# Tuning a nanobody against a NUDIX protein

The starting design is a nanobody of 117 residues, aimed at a NUDIX domain-containing protein from Actinomycetes. All structures and binding effects here are computed, with nothing measured in a lab.

Target sequence, possibly a single domain: MMPEGERHVVVAAALVDHRGVLLCHRRPDRRWYPDVWDLPGGHVNPDETARAAVDRECREELGVRLLDATGVPVSTGDPLVELTLFTVRAWVGVPANSAPEEHDRIAWFTRADLDTARLASDRYRPLLAEAMEPTR

Starting nanobody: DVQLVESGGGVVQPGGSLRLSCVASGYSVSDLLMGWYRQAPGKEREKVAHIFWNGRTIYADSAKGRFTISRDESKNTVYLQMNSLRPEDTAAYYCRAFTLHQLEIYWGQGTLVTVSS

The predicted pose of the binder on its target:
Amino acid sequence: MMPEGERHVVVAAALVDHRGVLLCHRRPDRRWYPDVWDLPGGHVNPDETARAAVDRECREELGVRLLDATGVPVSTGDPLVELTLFTVRAWVGVPANSAPEEHDRIAWFTRADLDTARLASDRYRPLLAEAMEPTR
Amino acid sequence: DVQLVESGGGVVQPGGSLRLSCVASGYSVSDLLMGWYRQAPGKEREKVAHIFWNGRTIYADSAKGRFTISRDESKNTVYLQMNSLRPEDTAAYYCRAFTLHQLEIYWGQGTLVTVSS
């Protein structure tokens, strides 16, 4: 039986509004996986909740403070990895590329834009489409 | 695509040591959840050790105290130092990686370790 601390917890954020979903472009000069669109996010620290981690990552990468976040688990196929995708519909601040060493730009993607976008993972494509649906 | 190439297997006497290497290409080892698995003849593949991107490690009970997983980012390589080897450690050893951005699992081809007199 693995102790709870033997799992790696990861979060990602889909900021959504009338413009679509916000994505970050990995720099073309990155050694690994350059030139693809990815979500802001990262690892959850040992003493941190998933919600606190996504708040921190969005502050660090986009310069925004999240007002809401609704998380859903994402299947990774690896039992050692827990990934939560947070849909965010309200925030304070204007999103900007606050991590220029990692990304060269950020952009809003409509549903149609996502059909042809080169994403870091194609697993995100149906999840982002669902996140962009209006809530009821 | 990520490719993983293992090396360092061989034949060793009980009590001996071996160091396995797994060279990764197509992805930085700092962005991977890397691990070693093994499969003995007639048995299911089992976890041996994992190293996380932050350097934290976990081990199967059978490996604790004898095996050490480590990483050298300059060589894009993960190691398994195996000490105090026993006949029951005889198996094919496989490197495995989970890619954080792709969200995919990759396996190496395996390297054979035989512990016998």

Residues are numbered sequentially along each chain, without an antibody numbering scheme.

The nanobody uses all three of its binding loops. In CDR1, Y27, S28 and L33 rest against target Y33, W32 and L80, respectively. CDR2 covers the target's G5, R7, H8, H43 and L80. CDR3 lays F98, L100 and L103 on a partly nonpolar surface that includes target V10, V81 and L83. It also forms hydrogen bonds, along with salt bridges to target D78 and R123.

Each design is compared with the parent, meaning the best design so far.

## D31E

Q: Consider D31E in CDR1. Is it predicted to raise, lower or preserve binding?

A: Raise it. The aspartate has no steady contact, while glutamate, one carbon longer, just brushes target R26, R30 and W32. Bringing a negative charge nearer those arginines may help, though the contacts are faint. This design becomes the parent.

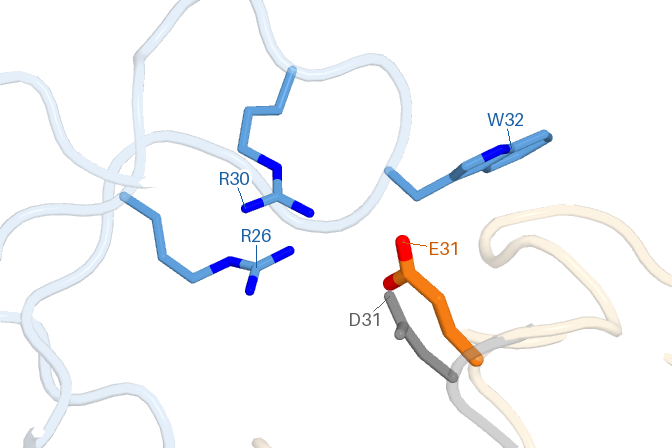
D31E near target R26, R30 and W32, with the old side chain in gray, the new one in orange and target residues in blue. These views use one predicted model apiece and draw its polar contacts as dashes; a bond that most other predictions lack is treated as absent in the text.

## H101Y

Q: Does H101Y in CDR3 show higher predicted affinity than the parent?

A: No, lower. Histidine hydrogen-bonds to target R26 and D38 and touches target Y33. Tyrosine only leans against R26. Histidine's compact ring can both donate and accept hydrogen bonds, which probably suits these oppositely charged neighbors. H101 stays.

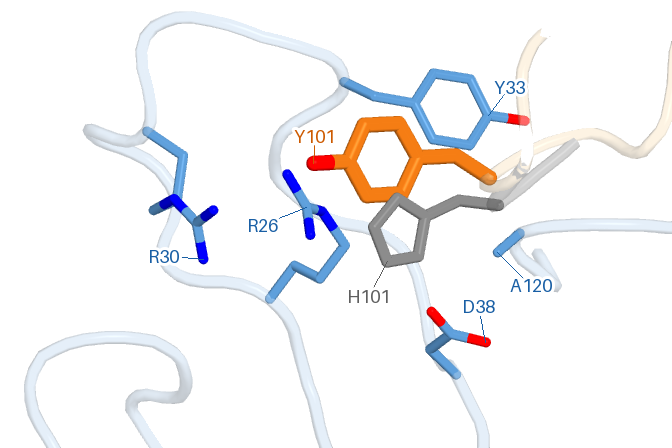
H101Y with target R26, R30, Y33, D38 and A120.

## F98H

Q: F98H in CDR3: keep or toss, going by predicted binding?

A: Toss; it worsens sharply. Phenylalanine nestles against target T76, D78 and V81, but with histidine the nanobody has no reliable modelled placement. A smaller, more polar ring seems a poor substitute here.

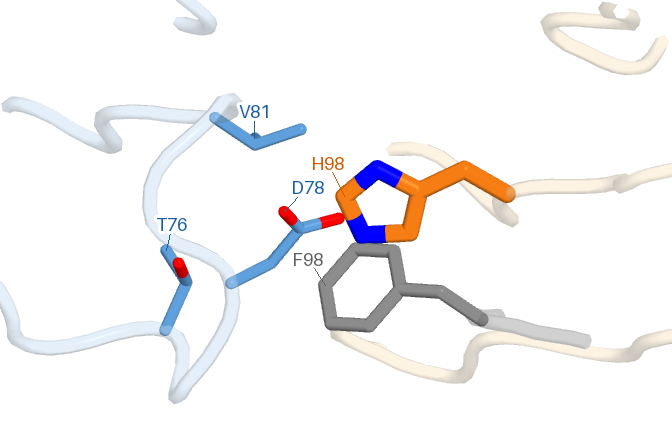
F98H beside target T76, D78 and V81.

## F98G

Q: Consider F98G. Does modelled binding rise, fall or hold?

A: It falls steeply. Glycine removes the side chain that meets target T76, D78 and V81, and it can loosen the loop too. No dependable binding arrangement emerges, so the two effects cannot be separated.

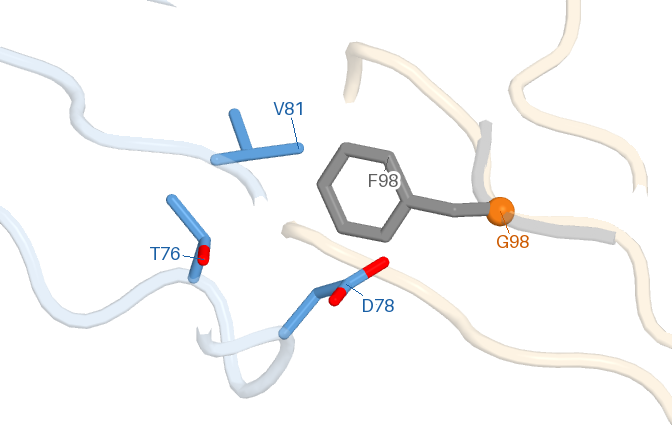
F98G laid onto the earlier design's pose, with target T76, D78 and V81.

## F98A

Q: Is F98A expected to bind more tightly than the parent?

A: No, far more weakly, and its position on the target is uncertain. Alanine restrains the backbone more than glycine, but its methyl group cannot cover what the ring does. That points to lost packing more than to a floppy loop.

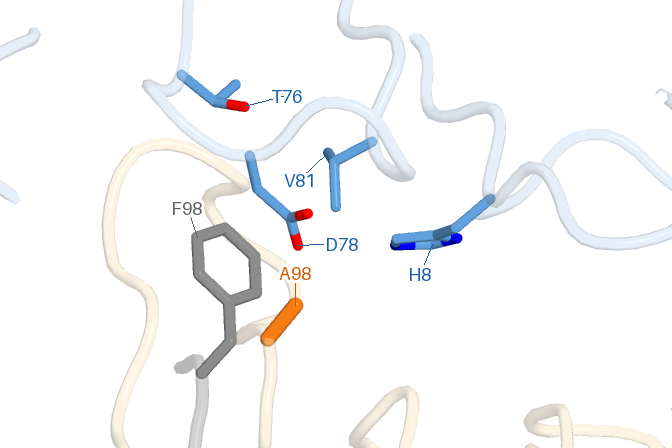
F98A with target H8, T76, D78 and V81.

## F98R

Q: F98R: keep or toss, on computed binding?

A: Toss; it drops a long way. Arginine could in principle pair with target D78, but no convincing complex forms. A flexible, charged side chain apparently cannot replace the ring against target T76 and V81.

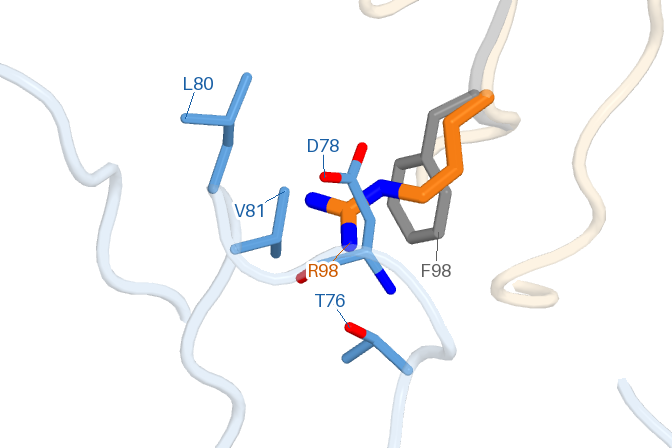
F98R overlaid on the earlier design's pose, with target T76, D78, L80 and V81.

## T99N

Q: Consider T99N in CDR3. Should we expect stronger, weaker or unchanged binding?

A: Stronger, by the prediction. Neither side chain holds a steady contact with the target, but things shift elsewhere. Nanobody E31 now rests against target Y33 and hydrogen-bonds to it, while nanobody Q102 stops packing there. Framework residue N76 also meets target W32.

The effect looks indirect, perhaps through the shape of CDR3. The parent is now D31E/T99N.

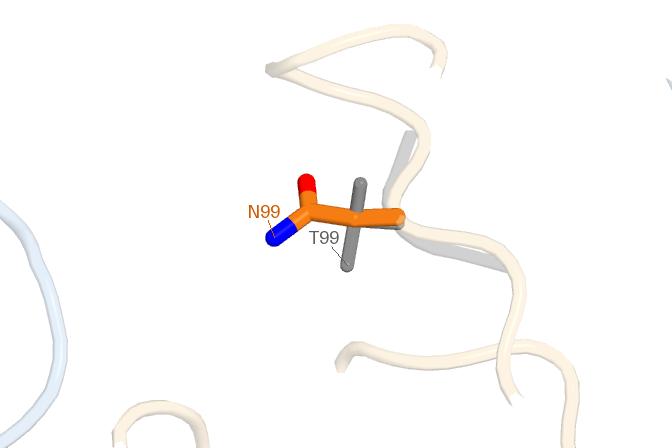
T99N, with no target residue close enough to draw.

## L100I

Q: Does L100I in CDR3 improve predicted affinity over the parent?

A: No, it reduces it. Both side chains touch target V10, so the contacts do not explain the loss. Isoleucine branches closer to the backbone and may fit less comfortably. L100 stays.

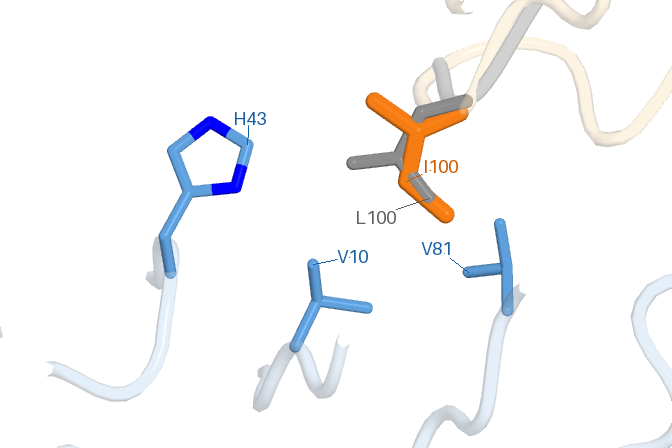
L100I near target V10, H43 and V81.

## F98V

Q: F98V: keep or toss, as far as modelled binding goes?

A: Toss; it is much worse, with no trustworthy placement on the target. Valine is hydrophobic but short. Along with the earlier substitutions, this suggests that the patch at target T76, D78 and V81 needs a broad, nonpolar surface like phenylalanine's.

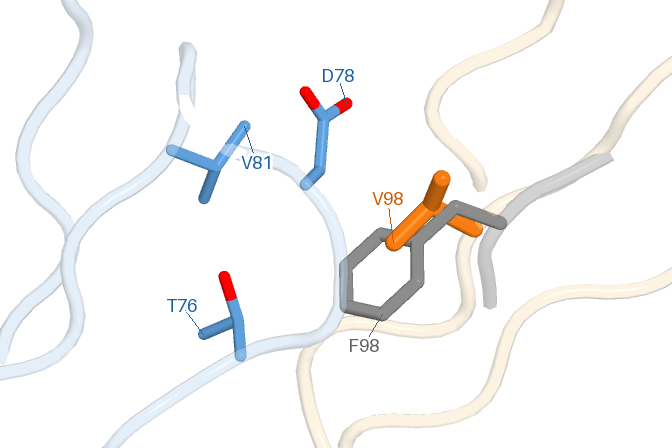
F98V against target T76, D78 and V81.

## I58F

Q: Consider I58F in CDR2. Does it raise, lower or preserve predicted binding?

A: It lowers it. In the parent, isoleucine touches target E6 and L80. Phenylalanine keeps only E6, and nanobody F52 loses L80 as well. The larger ring seems to disturb the hydrophobic cluster around that leucine, so I58 stays.

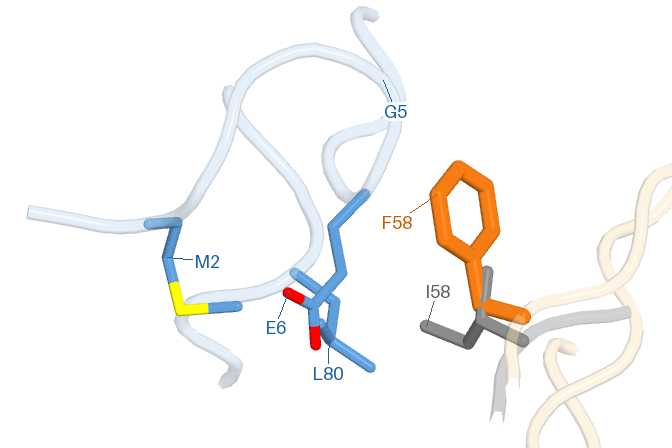
I58F with target M2, G5, E6 and L80.

## R96K

Q: Does R96K in CDR3 have better computed affinity than the parent?

A: Yes, better. Arginine and lysine both form a salt bridge with target D78, so the contacts leave the gain unexplained. Lysine's smaller charged tip may sit more easily beside that loop. The parent becomes D31E/R96K/T99N.

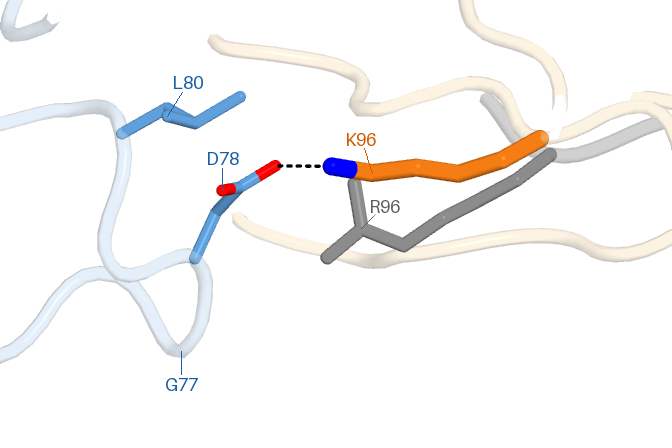
R96K beside target G77, D78 and L80.

## L33Y

Q: L33Y in CDR1: keep or toss, judging by predicted binding?

A: Toss; it worsens. Leucine touches target L80, whereas tyrosine reaches target H8, V10, H43 and V81 and hydrogen-bonds to H43. Elsewhere, nanobody E31 gains a salt bridge to target R26, H50 a hydrogen bond to target H8, and F52 a contact with target E6.

However, nanobody positions 33, 52 and 58 all let go of target L80, and W53 loses target V81. The new contacts apparently cannot make up for that hydrophobic packing.

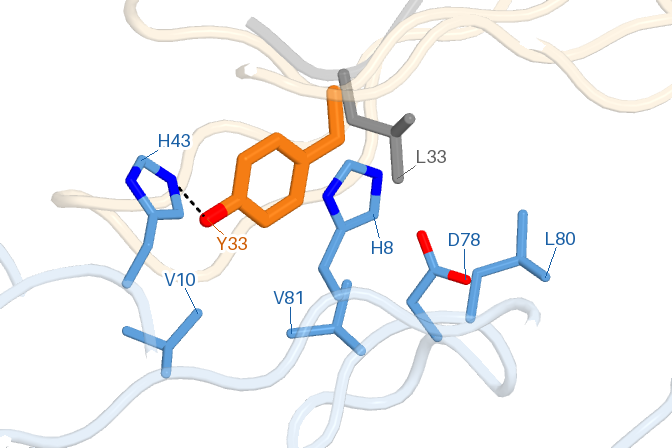
L33Y among target H8, V10, H43, D78, L80 and V81.

## L103S

Q: Consider L103S in CDR3. Is binding predicted to rise, fall or hold?

A: It falls a great deal. Leucine fits among target T76, L83, S121, R123 and Y124. Serine instead hydrogen-bonds to R123 and the backbone of T76, probably leaving much of that space empty.

Nanobody Y27 and E31 shift from target P34 and Y33 toward W32, and nanobody F98 picks up target G77. Nanobody H101 also loses its hydrogen bond to target R26. The parent keeps L103.

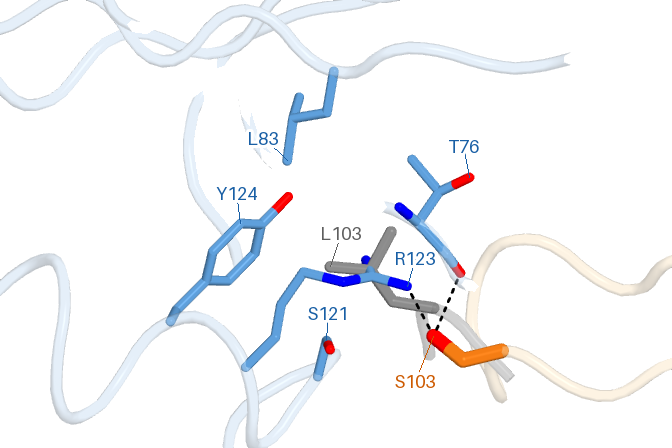
L103S with target T76, L83, S121, R123 and Y124.

## I58A

Q: Is I58A expected to bind better than the parent?

A: No, worse. Alanine still touches target E6 but loses L80, and nanobody F52 again comes away from L80. A smaller and a larger side chain give the same pattern, suggesting that isoleucine's size and shape help hold this cluster together.

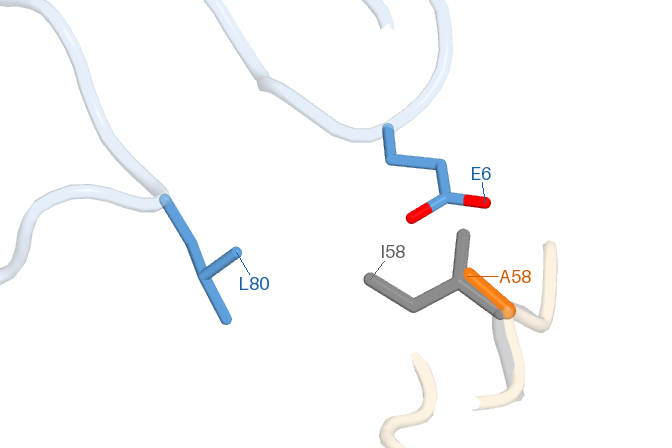
I58A near target E6 and L80.

## L100Y

Q: L100Y: keep or toss, on modelled binding?

A: Toss; it declines sharply. Tyrosine keeps leucine's contact with target V10 and extends to G42 and H43. Nanobody L33 and F52 pick up target H8 and R7, respectively, and the backbone of nanobody L103 bonds to target R123.

Meanwhile, nanobody Y27 loses target P34, E31 its packing with target Y33, and F52 target L80. The bulky ring may push the interface out of alignment. Given the isoleucine result, this spot seems sensitive to shape as well as size.

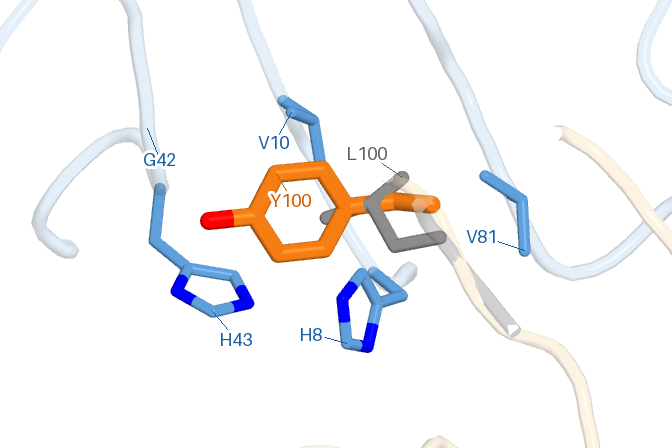
L100Y with target H8, V10, G42, H43 and V81.

## L33K

Q: Consider L33K. Does it raise, lower or preserve computed binding?

A: It lowers it severely, and the nanobody has no well-defined position on the target. Lysine puts a charge where leucine meets target L80, which is probably costly to bury. As with tyrosine, giving up leucine's nonpolar fit is the likely problem.

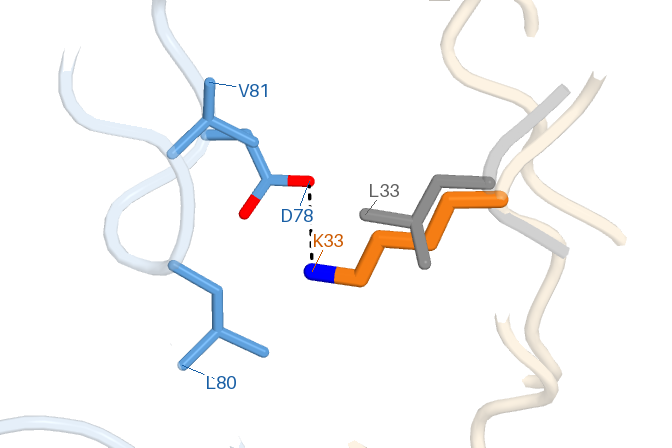
L33K near target D78, L80 and V81.

## The best design

The best design is D31E/R96K/T99N. It is predicted to bind far better than the start, with a confidently modelled interface.

Final nanobody: DVQLVESGGGVVQPGGSLRLSCVASGYSVSELLMGWYRQAPGKEREKVAHIFWNGRTIYADSAKGRFTISRDESKNTVYLQMNSLRPEDTAAYYCKAFNLHQLEIYWGQGTLVTVSS

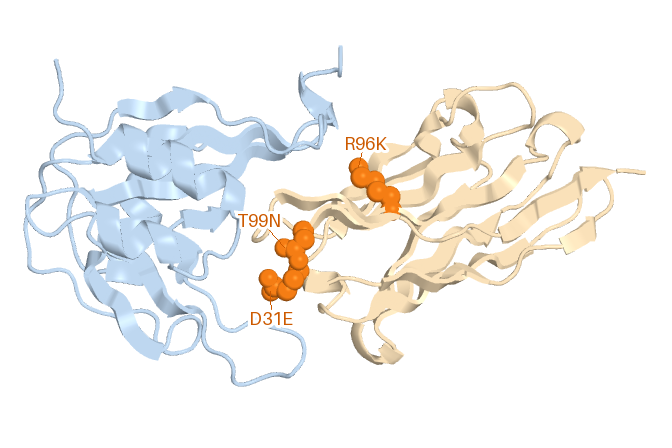
The whole final complex, with the target in pale blue, the nanobody in pale orange and the changed side chains as orange spheres.

## What this target wants

The predictions favor a well-fitted hydrophobic center. Nanobody F98, against target T76, D78 and V81, tolerates none of the replacements tried. Leucine is preferred at nanobody 103, beside target L83 and Y124, and at 100, against target V10. Nanobody L33, H50, F52 and I58 surround target L80, and every design that loses the F52 contact there fares worse. Nanobody W53 covers target H8, H43 and V81, though it is never varied.

Around that center, the predictions favor specific polar partners: histidine at 101 for target R26 and D38, lysine at 96 for target D78, and glutamate at 31 near target Y33. Asparagine at 99 helps without a steady contact of its own.

For predicted binding, avoid shrinking the side chains at 58, 98 and 103, adding positive charge at 33 or 98, or putting large aromatic rings at 33, 58, 100 and 101. Extra contacts and hydrogen bonds do not appear to pay when they cost the existing hydrophobic fit.